The binder, an antibody Fv, covers a surface of helices and adjoining loops on the bacterial Pathogenicity locus protein, where charged side chains lie beside aromatic and aliphatic ones.

Target sequence: MLQKEKNRTGDLQKIPGVGANMEQYLQNIGIHCIADLKGKDPEELYHLDCLKKGFQEDRCVLYVFRCAVYFAEHEQHENG

Starting design: VH: EVQLVQSGAEVKKPGASVKVSCKASGYTFTDHLIYWVRQAPGQGLEWIGEIEPKFGMTNFNEKFKSRATLTVDTSTSTAYLELSSLRSEDTAVYYCARDGSEDYWGQGTLVTVSS VL: DIQMTQSPSSLSASVGDRVTITCKASQNVYFAGAWFQQKPGKAPKGLIRSATSLESGVPSRFSGSGSGTDFTLTISSLQPEDFATYYCQQGLSLSMTFGQGTKVEIK

Modelled complex:
């Protein structure tokens, strides 16, 4: 039995602006925890999300990804 | 229902600043990004930049980055563009627009920069 | 920045003609091409998003196609009210960009 939190999905929801839907979108593009966001390019994350969905997301999603990367790289600080 | 209403025309001298307002109504202001576009007489559309109103995060066309400031006031559902160090080539109609699944634009604000 | 280059810069056509406007992106923007219409003295109006999706209230004579770097706007049967300037646009990158515009004049 996995004693370590195999299900780290709640970890992503600590990020301001990331709810259950956004968490699922991040997981679908290979982001499973906050650490996975470190060093990522928010624009590339947005491109992958749009490709996965098959349509162009509202650009506000790009800014959620900018916030998420910032949060992951500055974990001791709030986002925004 | 959704409306973006901009402030009135402005006449400015070179070196001055202008601040254009864009009041949004008919939707939840913090759910949609606002972007700004200008159009000089007889010219095409030029993107200036955009602001995400929940976090106040911005991004700009490099051409304007040093002179443009975008802000929002969420209590009045209003976005602002301030452009400083005006030149005659800044004479244009300035538009705000809401990004999203449906397209909405303000009516435009003519800014004239002349000696 | 991603450059969007339209062809032609202007055209004249008759009512009923099929009109095609093309747009080429300097980099792959996948399906993220959009089209706007602007009539003299008016703000732009969105026509097409995500390359092919008509915006609400846009007549069915308008259609979009393409992906990657090549996008096309087609007006299947030109109407007098279609006299306007048309712009392609991409909003995939952090820096949104517009094509230079195509002026459509009715003969």
């Amino acid at each position: 039995m996995l004693q370590k939190e195999k299900n780290r999905t709640g970890d992503l929801q600590k990020i301001p602006g990331v709810g259950a839907n956004m968490e699922q979108y991040l997981q679908n593009i290979g982001i499973h925890c906050i650490a996975d966001l470190k060093g990522k390019d928010p624009e590339e994350l947005y491109h992958l999300d749009c490709l996965k969905k098959g349509f162009q997301e509202d650009r506000c999603v790009l800014y959620v990804f900018r916030c998420a990367v910032y949060f992951a790289e500055h974990e001791q600080h709030e986002n925004g | 229902e959704v409306q973006l209403v901009q402030s009135g025309a402005e006449v400015k001298k070179p070196g001055a600043s202008v601040k254009v307002s864009c009041k949004a109504s008919g939707y939840t202001f913090t759910d949609h990004l606002i972007y700004w576009v200008r159009q000089a007489p007889g010219q095409g559309l030029e993107w200036i930049g955009e602001i995400e109103p929940k976090f106040g995060m911005t991004n700009f066309n490099e051409k304007f980055k040093s002179r443009a400031t975008l802000t929002v006031d969420t209590s009045t559902s209003t976005a602002y563009l301030e452009l400083s160090s005006l030149r005659s080539e800044d004479t244009a109609v300035y538009y705000c627009a809401r990004d999203g699944s449906e397209d909405y634009w303000g009516q435009g604000t003519l800014v004239t920069v002349s000696s | 920045d991603i450059q969007m280059t339209q062809s032609p810069s202007s055209l004249s056509a008759s009512v009923g003609d099929r009109v095609t406007i093309t747009c080429k992106a300097s980099q792959n923007v996948y399906f993220a091409g959009a089209w706007f219409q602007q009539k003299p003295g008016k703000a732009p109006k969105g026509l097409i998003r995500s390359a092919t999706s008509l915006e609400s209230g846009v007549p069915s004579r308008f259609s979009g196609s393409g992906s990657g770097t090549d996008f096309t706007l087609t007006i299947s049967s030109l109407q007098p009210e279609d006299f306007a300037t048309y712009y392609c646009q991409q909003g995939l990158s952090l820096s949104m960009t517009f094509g230079q515009g195509t002026k459509v004049e009715i003969k």

The structures and binding effects described here are model predictions, and experiments might show otherwise. Numbering is sequential along each chain. Binder residues carry the label VH or VL, and unlabelled residues belong to the target.

## Mutant 1: VH D99K

VH D99K reverses the charge of a CDR-H3 aspartate that lies against R59 and hydrogen bonds to its backbone, close to the like-charged D58. The mutant is expected to be a far weaker binder than the starting design, which remains the running best. No reliable binding pose emerges. Lysine might seem to suit D58, but the aspartate's hold on R59 probably matters more.

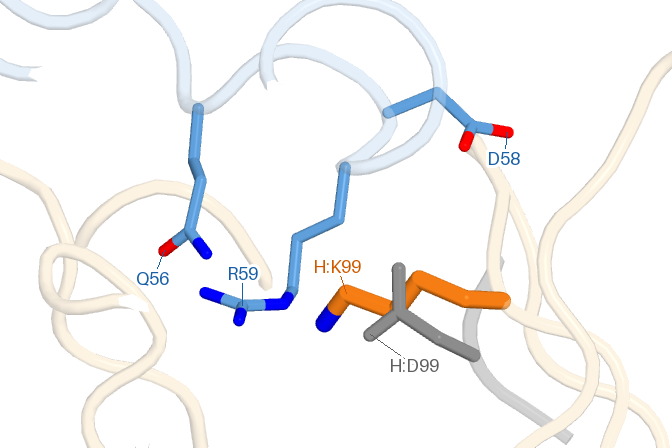
VH D99K beside Q56, D58 and R59, with the old side chain gray, the new one orange and target residues blue. Here and below, any dashes link polar atoms that lie close in one sampled model; a bond that most other predictions lack is treated as absent in the text.

## Mutant 2: VH L33V/VL G91R

VH L33V shortens a CDR-H1 side chain touching R59 and Y63, while VL G91R replaces a CDR-L3 glycine whose backbone bonds to Q56 and R59. A stronger binder is expected, and both substitutions enter the running best. Valine adds C60 to the existing contacts, and arginine keeps the backbone bonds. VL Y30 gains H47, while VL A32 loses Q56 and VL L92 its bond to H47. Valine may fit more snugly, but neither substitution is tested alone.

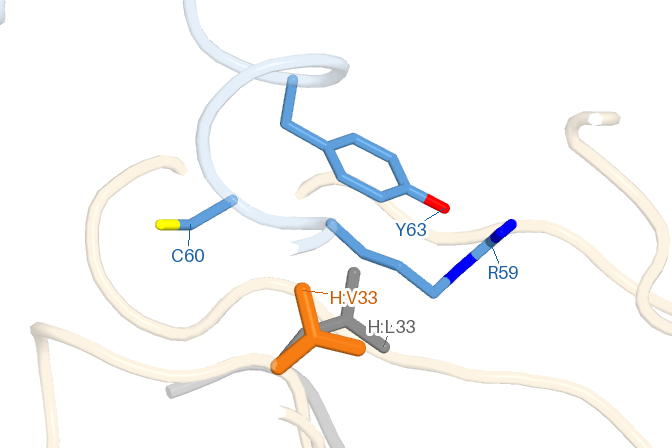
VH L33V with R59, C60 and Y63.

## Mutant 3: VL L92I/S93P

In CDR-L3, VL L92I/S93P replaces a leucine resting on Y46 and H47 and a serine whose backbone bonds to R59. This pair is expected to weaken binding and is dropped. Isoleucine takes over the R59 bond, proline meets E43, Y46 and L62, and VL R91 now sits near R59. Proline's rigid backbone may rearrange the loop, bringing these positive charges together.

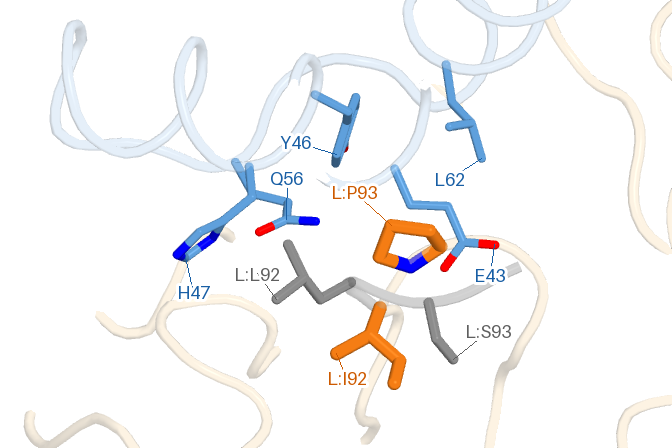
VL L92I/S93P with E43, Y46, H47, Q56 and L62.

## Mutant 4: VH V33I

VH V33I adds one carbon to the valine contacting R59, C60 and Y63. The result is expected to be a weaker binder, so valine stays. Isoleucine touches the same residues, leaving the loss unexplained by contacts, although a tight space could favor the smaller side chain.

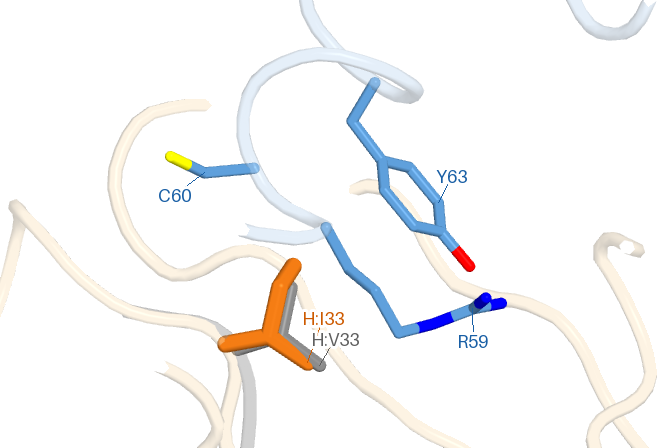
VH V33I against R59, C60 and Y63.

## Mutant 5: VH F55W/M57V

VH F55W/M57V alters CDR-H2, where phenylalanine covers P16, V64 and C67 and methionine lies along Y63 and R66. Binding is expected to be weaker, and neither substitution is kept. Tryptophan gains G17 but loses C67, and valine reaches only Y63. The bulkier ring, the shorter neighbor or both could be responsible.

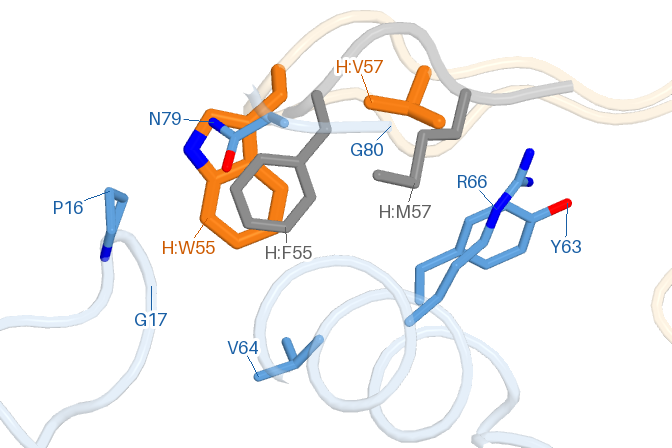
VH F55W/M57V near P16, G17, Y63, V64 and R66.

## Mutant 6: VH M57L/S101W

VH M57L/S101W replaces the same methionine on Y63 and R66, along with a CDR-H3 serine whose backbone bonds to D58. Expected to be a weaker binder, the mutant is set aside. Tryptophan preserves the bond and reaches the target's F55, but leucine loses R66. That loss recurs from mutant 5, suggesting that methionine's reach is useful, although tryptophan may carry its own cost.

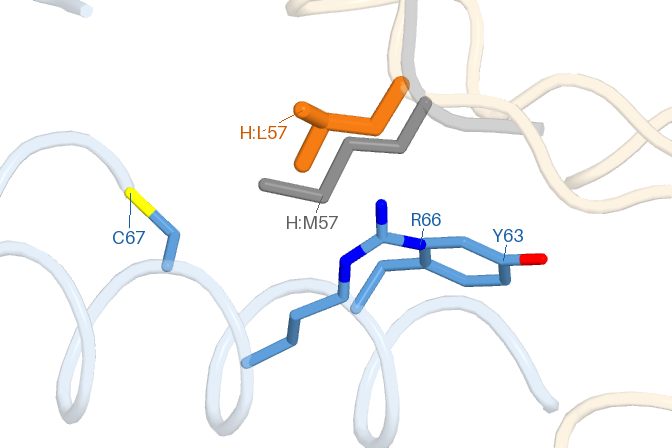
VH M57L with Y63, R66 and C67.

## Mutant 7: VH E52F

VH E52F exchanges a CDR-H2 glutamate that leans on Y63 for an aromatic residue. This mutant is expected to be a stronger binder and becomes the running best. The ring contacts C60, Y63 and V64, and VH F55 now also meets Y63. This largely nonpolar patch probably suits phenylalanine better than a carboxylate with no salt bridge to the target.

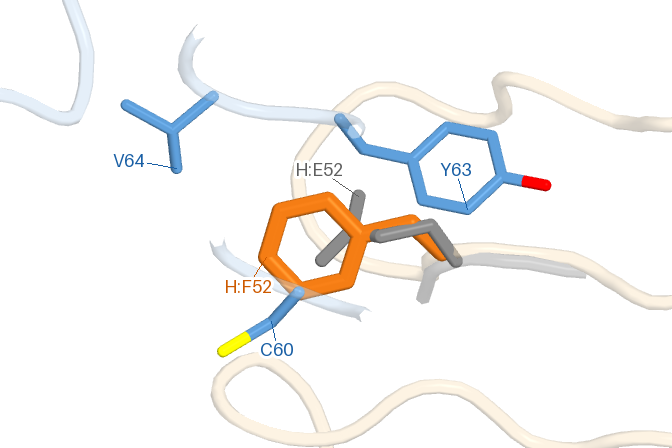
VH E52F beside C60, Y63 and V64.

## Mutant 8: VL F31L

VL F31L removes a CDR-L1 ring lying over L51 and G54. Expected binding is about the same, and the running best keeps phenylalanine. Leucine retains only G54, so the ring's contact with L51 appears to contribute little.

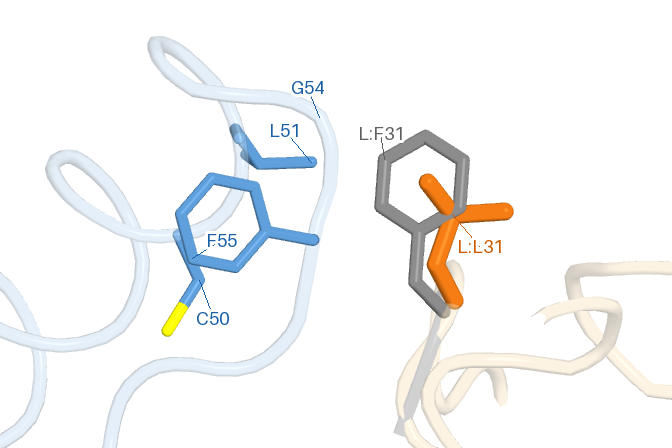
VL F31L near the target's C50, L51, G54 and F55.

## Mutant 9: VL Y30P/S50A

VL Y30P/S50A changes a CDR-L1 tyrosine touching L51 and a CDR-L2 serine that contacts the target's F55 and bonds to the Q56 backbone. The mutant is expected to be a comparable binder and is not adopted. Proline still meets L51, whereas alanine only grazes Q56. VL L92 gains Y46 and C50, and VH F52 loses V64. The serine's hydrogen bond seems either dispensable or offset by the new packing.

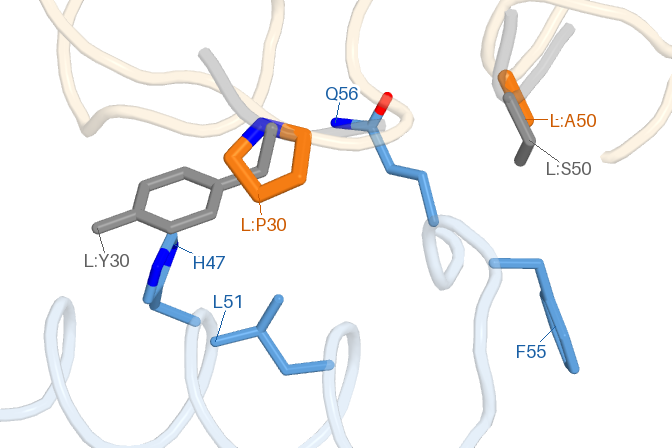
VL Y30P/S50A with the target's H47, L51, F55 and Q56.

## Mutant 10: VH E50Y/VL F31A

VH E50Y replaces a CDR-H2 glutamate that forms a salt bridge with R59 and a hydrogen bond with Y63. VL F31A removes the ring over L51 and G54. A far weaker binder is expected, and the pair is discarded. The antibody cannot be placed with confidence. Losing the salt bridge is the likelier cause, since VL position 31 tolerates leucine, but alanine is a deeper cut and may contribute.

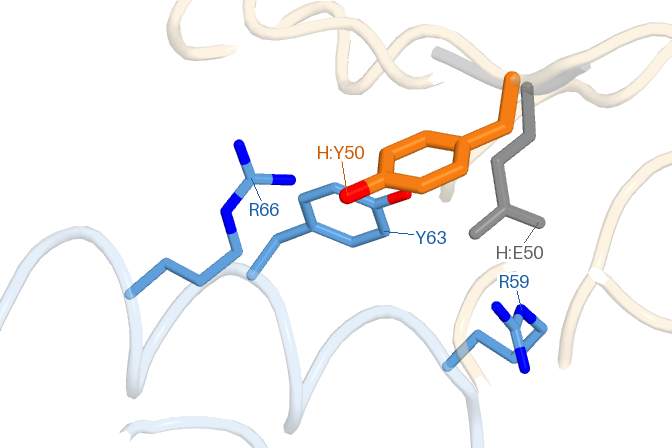
VH E50Y, laid onto the earlier design's pose, with R59, Y63 and R66.

## Mutant 11: VH F55H/D99I

VH F55H/D99I puts a more polar ring in place of the phenylalanine on P16, Y63, V64 and C67, and a nonpolar side chain in place of the aspartate bonded to R59. Binding is expected to be much weaker, leaving the running best unchanged. There is no dependable pose to inspect. Isoleucine cannot make the aspartate's side-chain hydrogen bond, a plausible cause, though histidine may also suit its surroundings poorly.

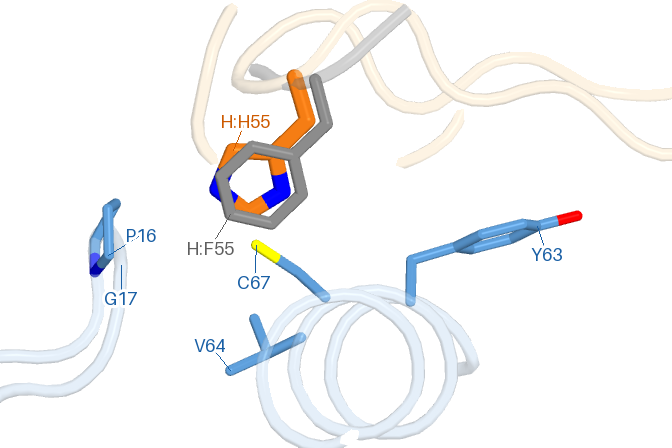
VH F55H with P16, G17, Y63, V64 and C67.

## Mutant 12: VH F52L/VL Y30R

VH F52L/VL Y30R replaces the ring on C60, Y63 and V64 and the tyrosine on L51. Little change in binding is expected, and neither is carried forward. Leucine holds C60 and Y63 without V64, arginine still touches L51, and VH F55 loses Y63. Nonpolar character may matter more than aromaticity at VH position 52.

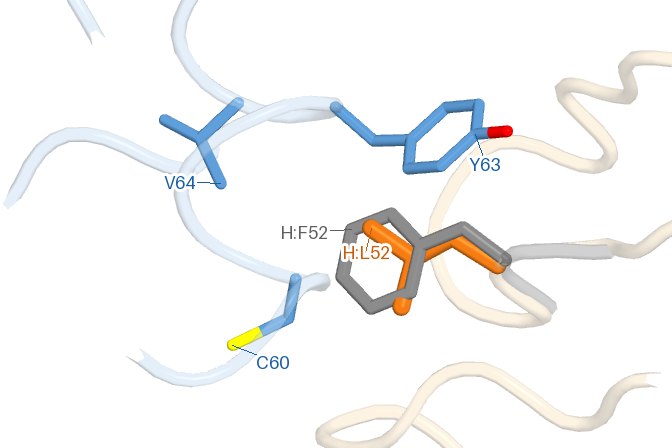
VH F52L against C60, Y63 and V64.

## Mutant 13: VH M57L/D99I

VH M57L/D99I changes the methionine now spanning Y63, R66 and C67 and the aspartate bonded to the R59 backbone. This combination is expected to be a far weaker binder and is dropped. Leucine retains only Y63, and isoleucine makes no consistent target contact. VH E50 also loses its packing against R59, and VH F55 against Y63. Every mutant lacking VH D99 fares very poorly, which points to a disrupted grip around R59.

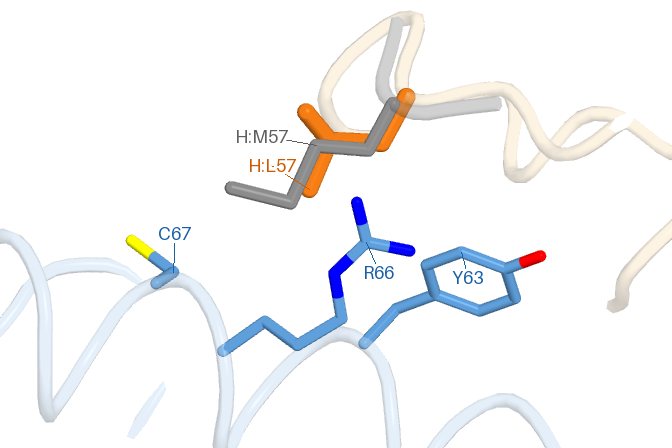
VH M57L beside Y63, R66 and C67.

## Mutant 14: VH N59L

VH N59L replaces a CDR-H2 asparagine that only brushes Y63 and R66. The mutant is expected to bind about as well as the running best, which keeps asparagine. Leucine skims R59 and Y63, while VH F52 loses V64, VH F55 loses P16 and VL R91 loses its bond to R59. The position seems too peripheral for added hydrophobicity to help.

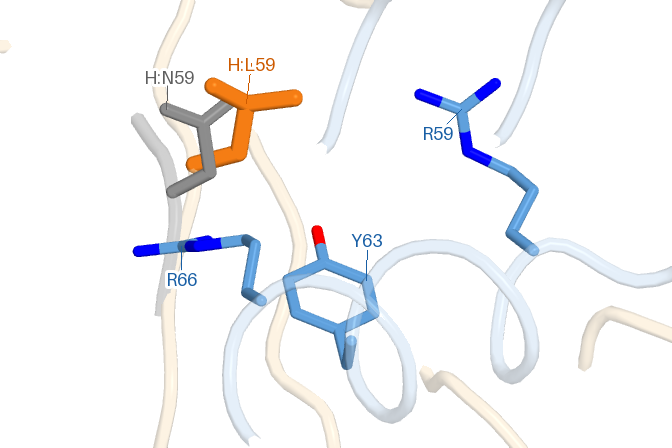
VH N59L near R59, Y63 and R66.

## Mutant 15: VH F55L/VL R91G

VH F55L trims the side chain on P16, Y63, V64 and C67, and VL R91G restores glycine where the backbone bonds to Q56 and R59. Together they are expected to give a stronger binder, which becomes the running best. Leucine keeps P16, V64 and C67, VH N59 settles against Y63, and glycine preserves the backbone bonds. Leucine may fit better, or removing a positive charge near R59 may help; the effects are not separated.

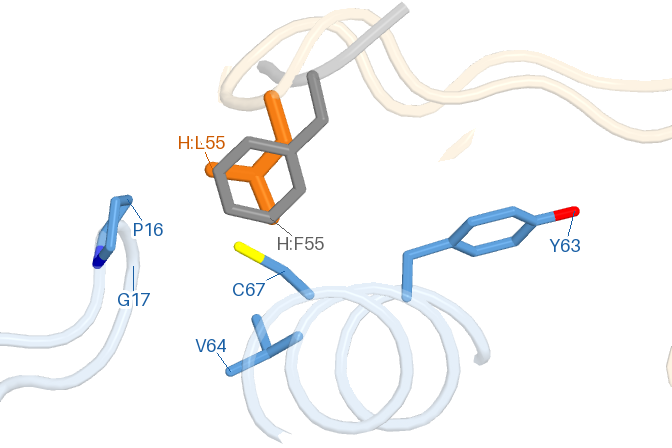
VH F55L with P16, G17, Y63, V64 and C67.

## Mutant 16: VH N59L/VL G91E

VH N59L/VL G91E replaces the asparagine now resting on Y63 and the glycine bonded to Q56 and R59. The expected result is a weaker binder, so the running best stands. Leucine keeps Y63, while glutamate bonds to and lies against Q56 but loses the R59 bond. VL S93 also loses its bond to R59, and VH L55 loses P16. Because VH N59L is neutral in an earlier background, disturbance of CDR-L3 by glutamate is the likelier cause.

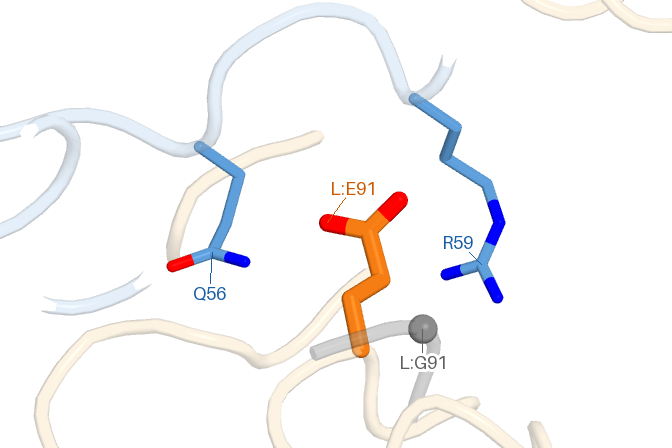
VL G91E beside Q56 and R59.

## Final design and target preferences

The overall best is mutant 15, which differs from the start by VH L33V/E52F/F55L. It is expected to be a far stronger binder than the starting design, and its interface is predicted with confidence.

Final design: VH: EVQLVQSGAEVKKPGASVKVSCKASGYTFTDHVIYWVRQAPGQGLEWIGEIFPKLGMTNFNEKFKSRATLTVDTSTSTAYLELSSLRSEDTAVYYCARDGSEDYWGQGTLVTVSS VL: DIQMTQSPSSLSASVGDRVTITCKASQNVYFAGAWFQQKPGKAPKGLIRSATSLESGVPSRFSGSGSGTDFTLTISSLQPEDFATYYCQQGLSLSMTFGQGTKVEIK

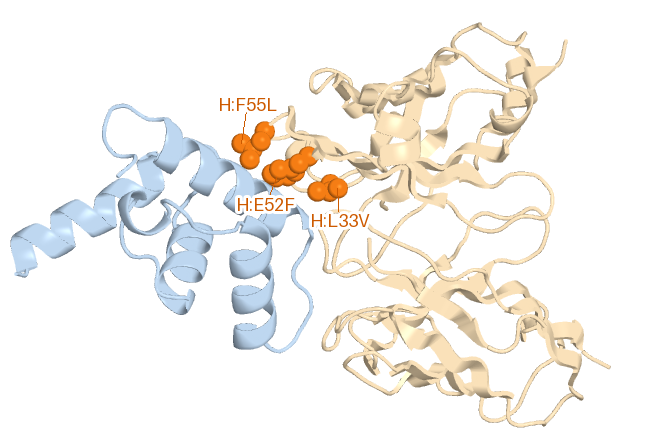
The final complex, with the target pale blue, the binder pale orange and side chains that differ from the start as orange spheres.

The predictions favor a binder that surrounds R59 with polar partners: glutamate at VH 50 for the salt bridge, aspartate at VH 99 for the bond to its backbone, and the main chain of VL G91, VL S93 and VL L94. Over the neighboring patch of P16, C60, Y63, V64 and C67, they favor well-fitted nonpolar side chains. The clearest case is phenylalanine in place of glutamate at VH 52, joined by a compact valine at VH 33. Paired substitutions also support leucine at VH 55 and a methionine at VH 57 long enough to reach R66.

VL positions 30, 31 and 50 and VH 59 tolerate some change without predicted gain. The predictions argue against replacing the acidic residues at VH 50 and VH 99 or enlarging VH 33 and, less directly, against shortening VH 57 or placing glutamate at VL 91 or proline at VL 93.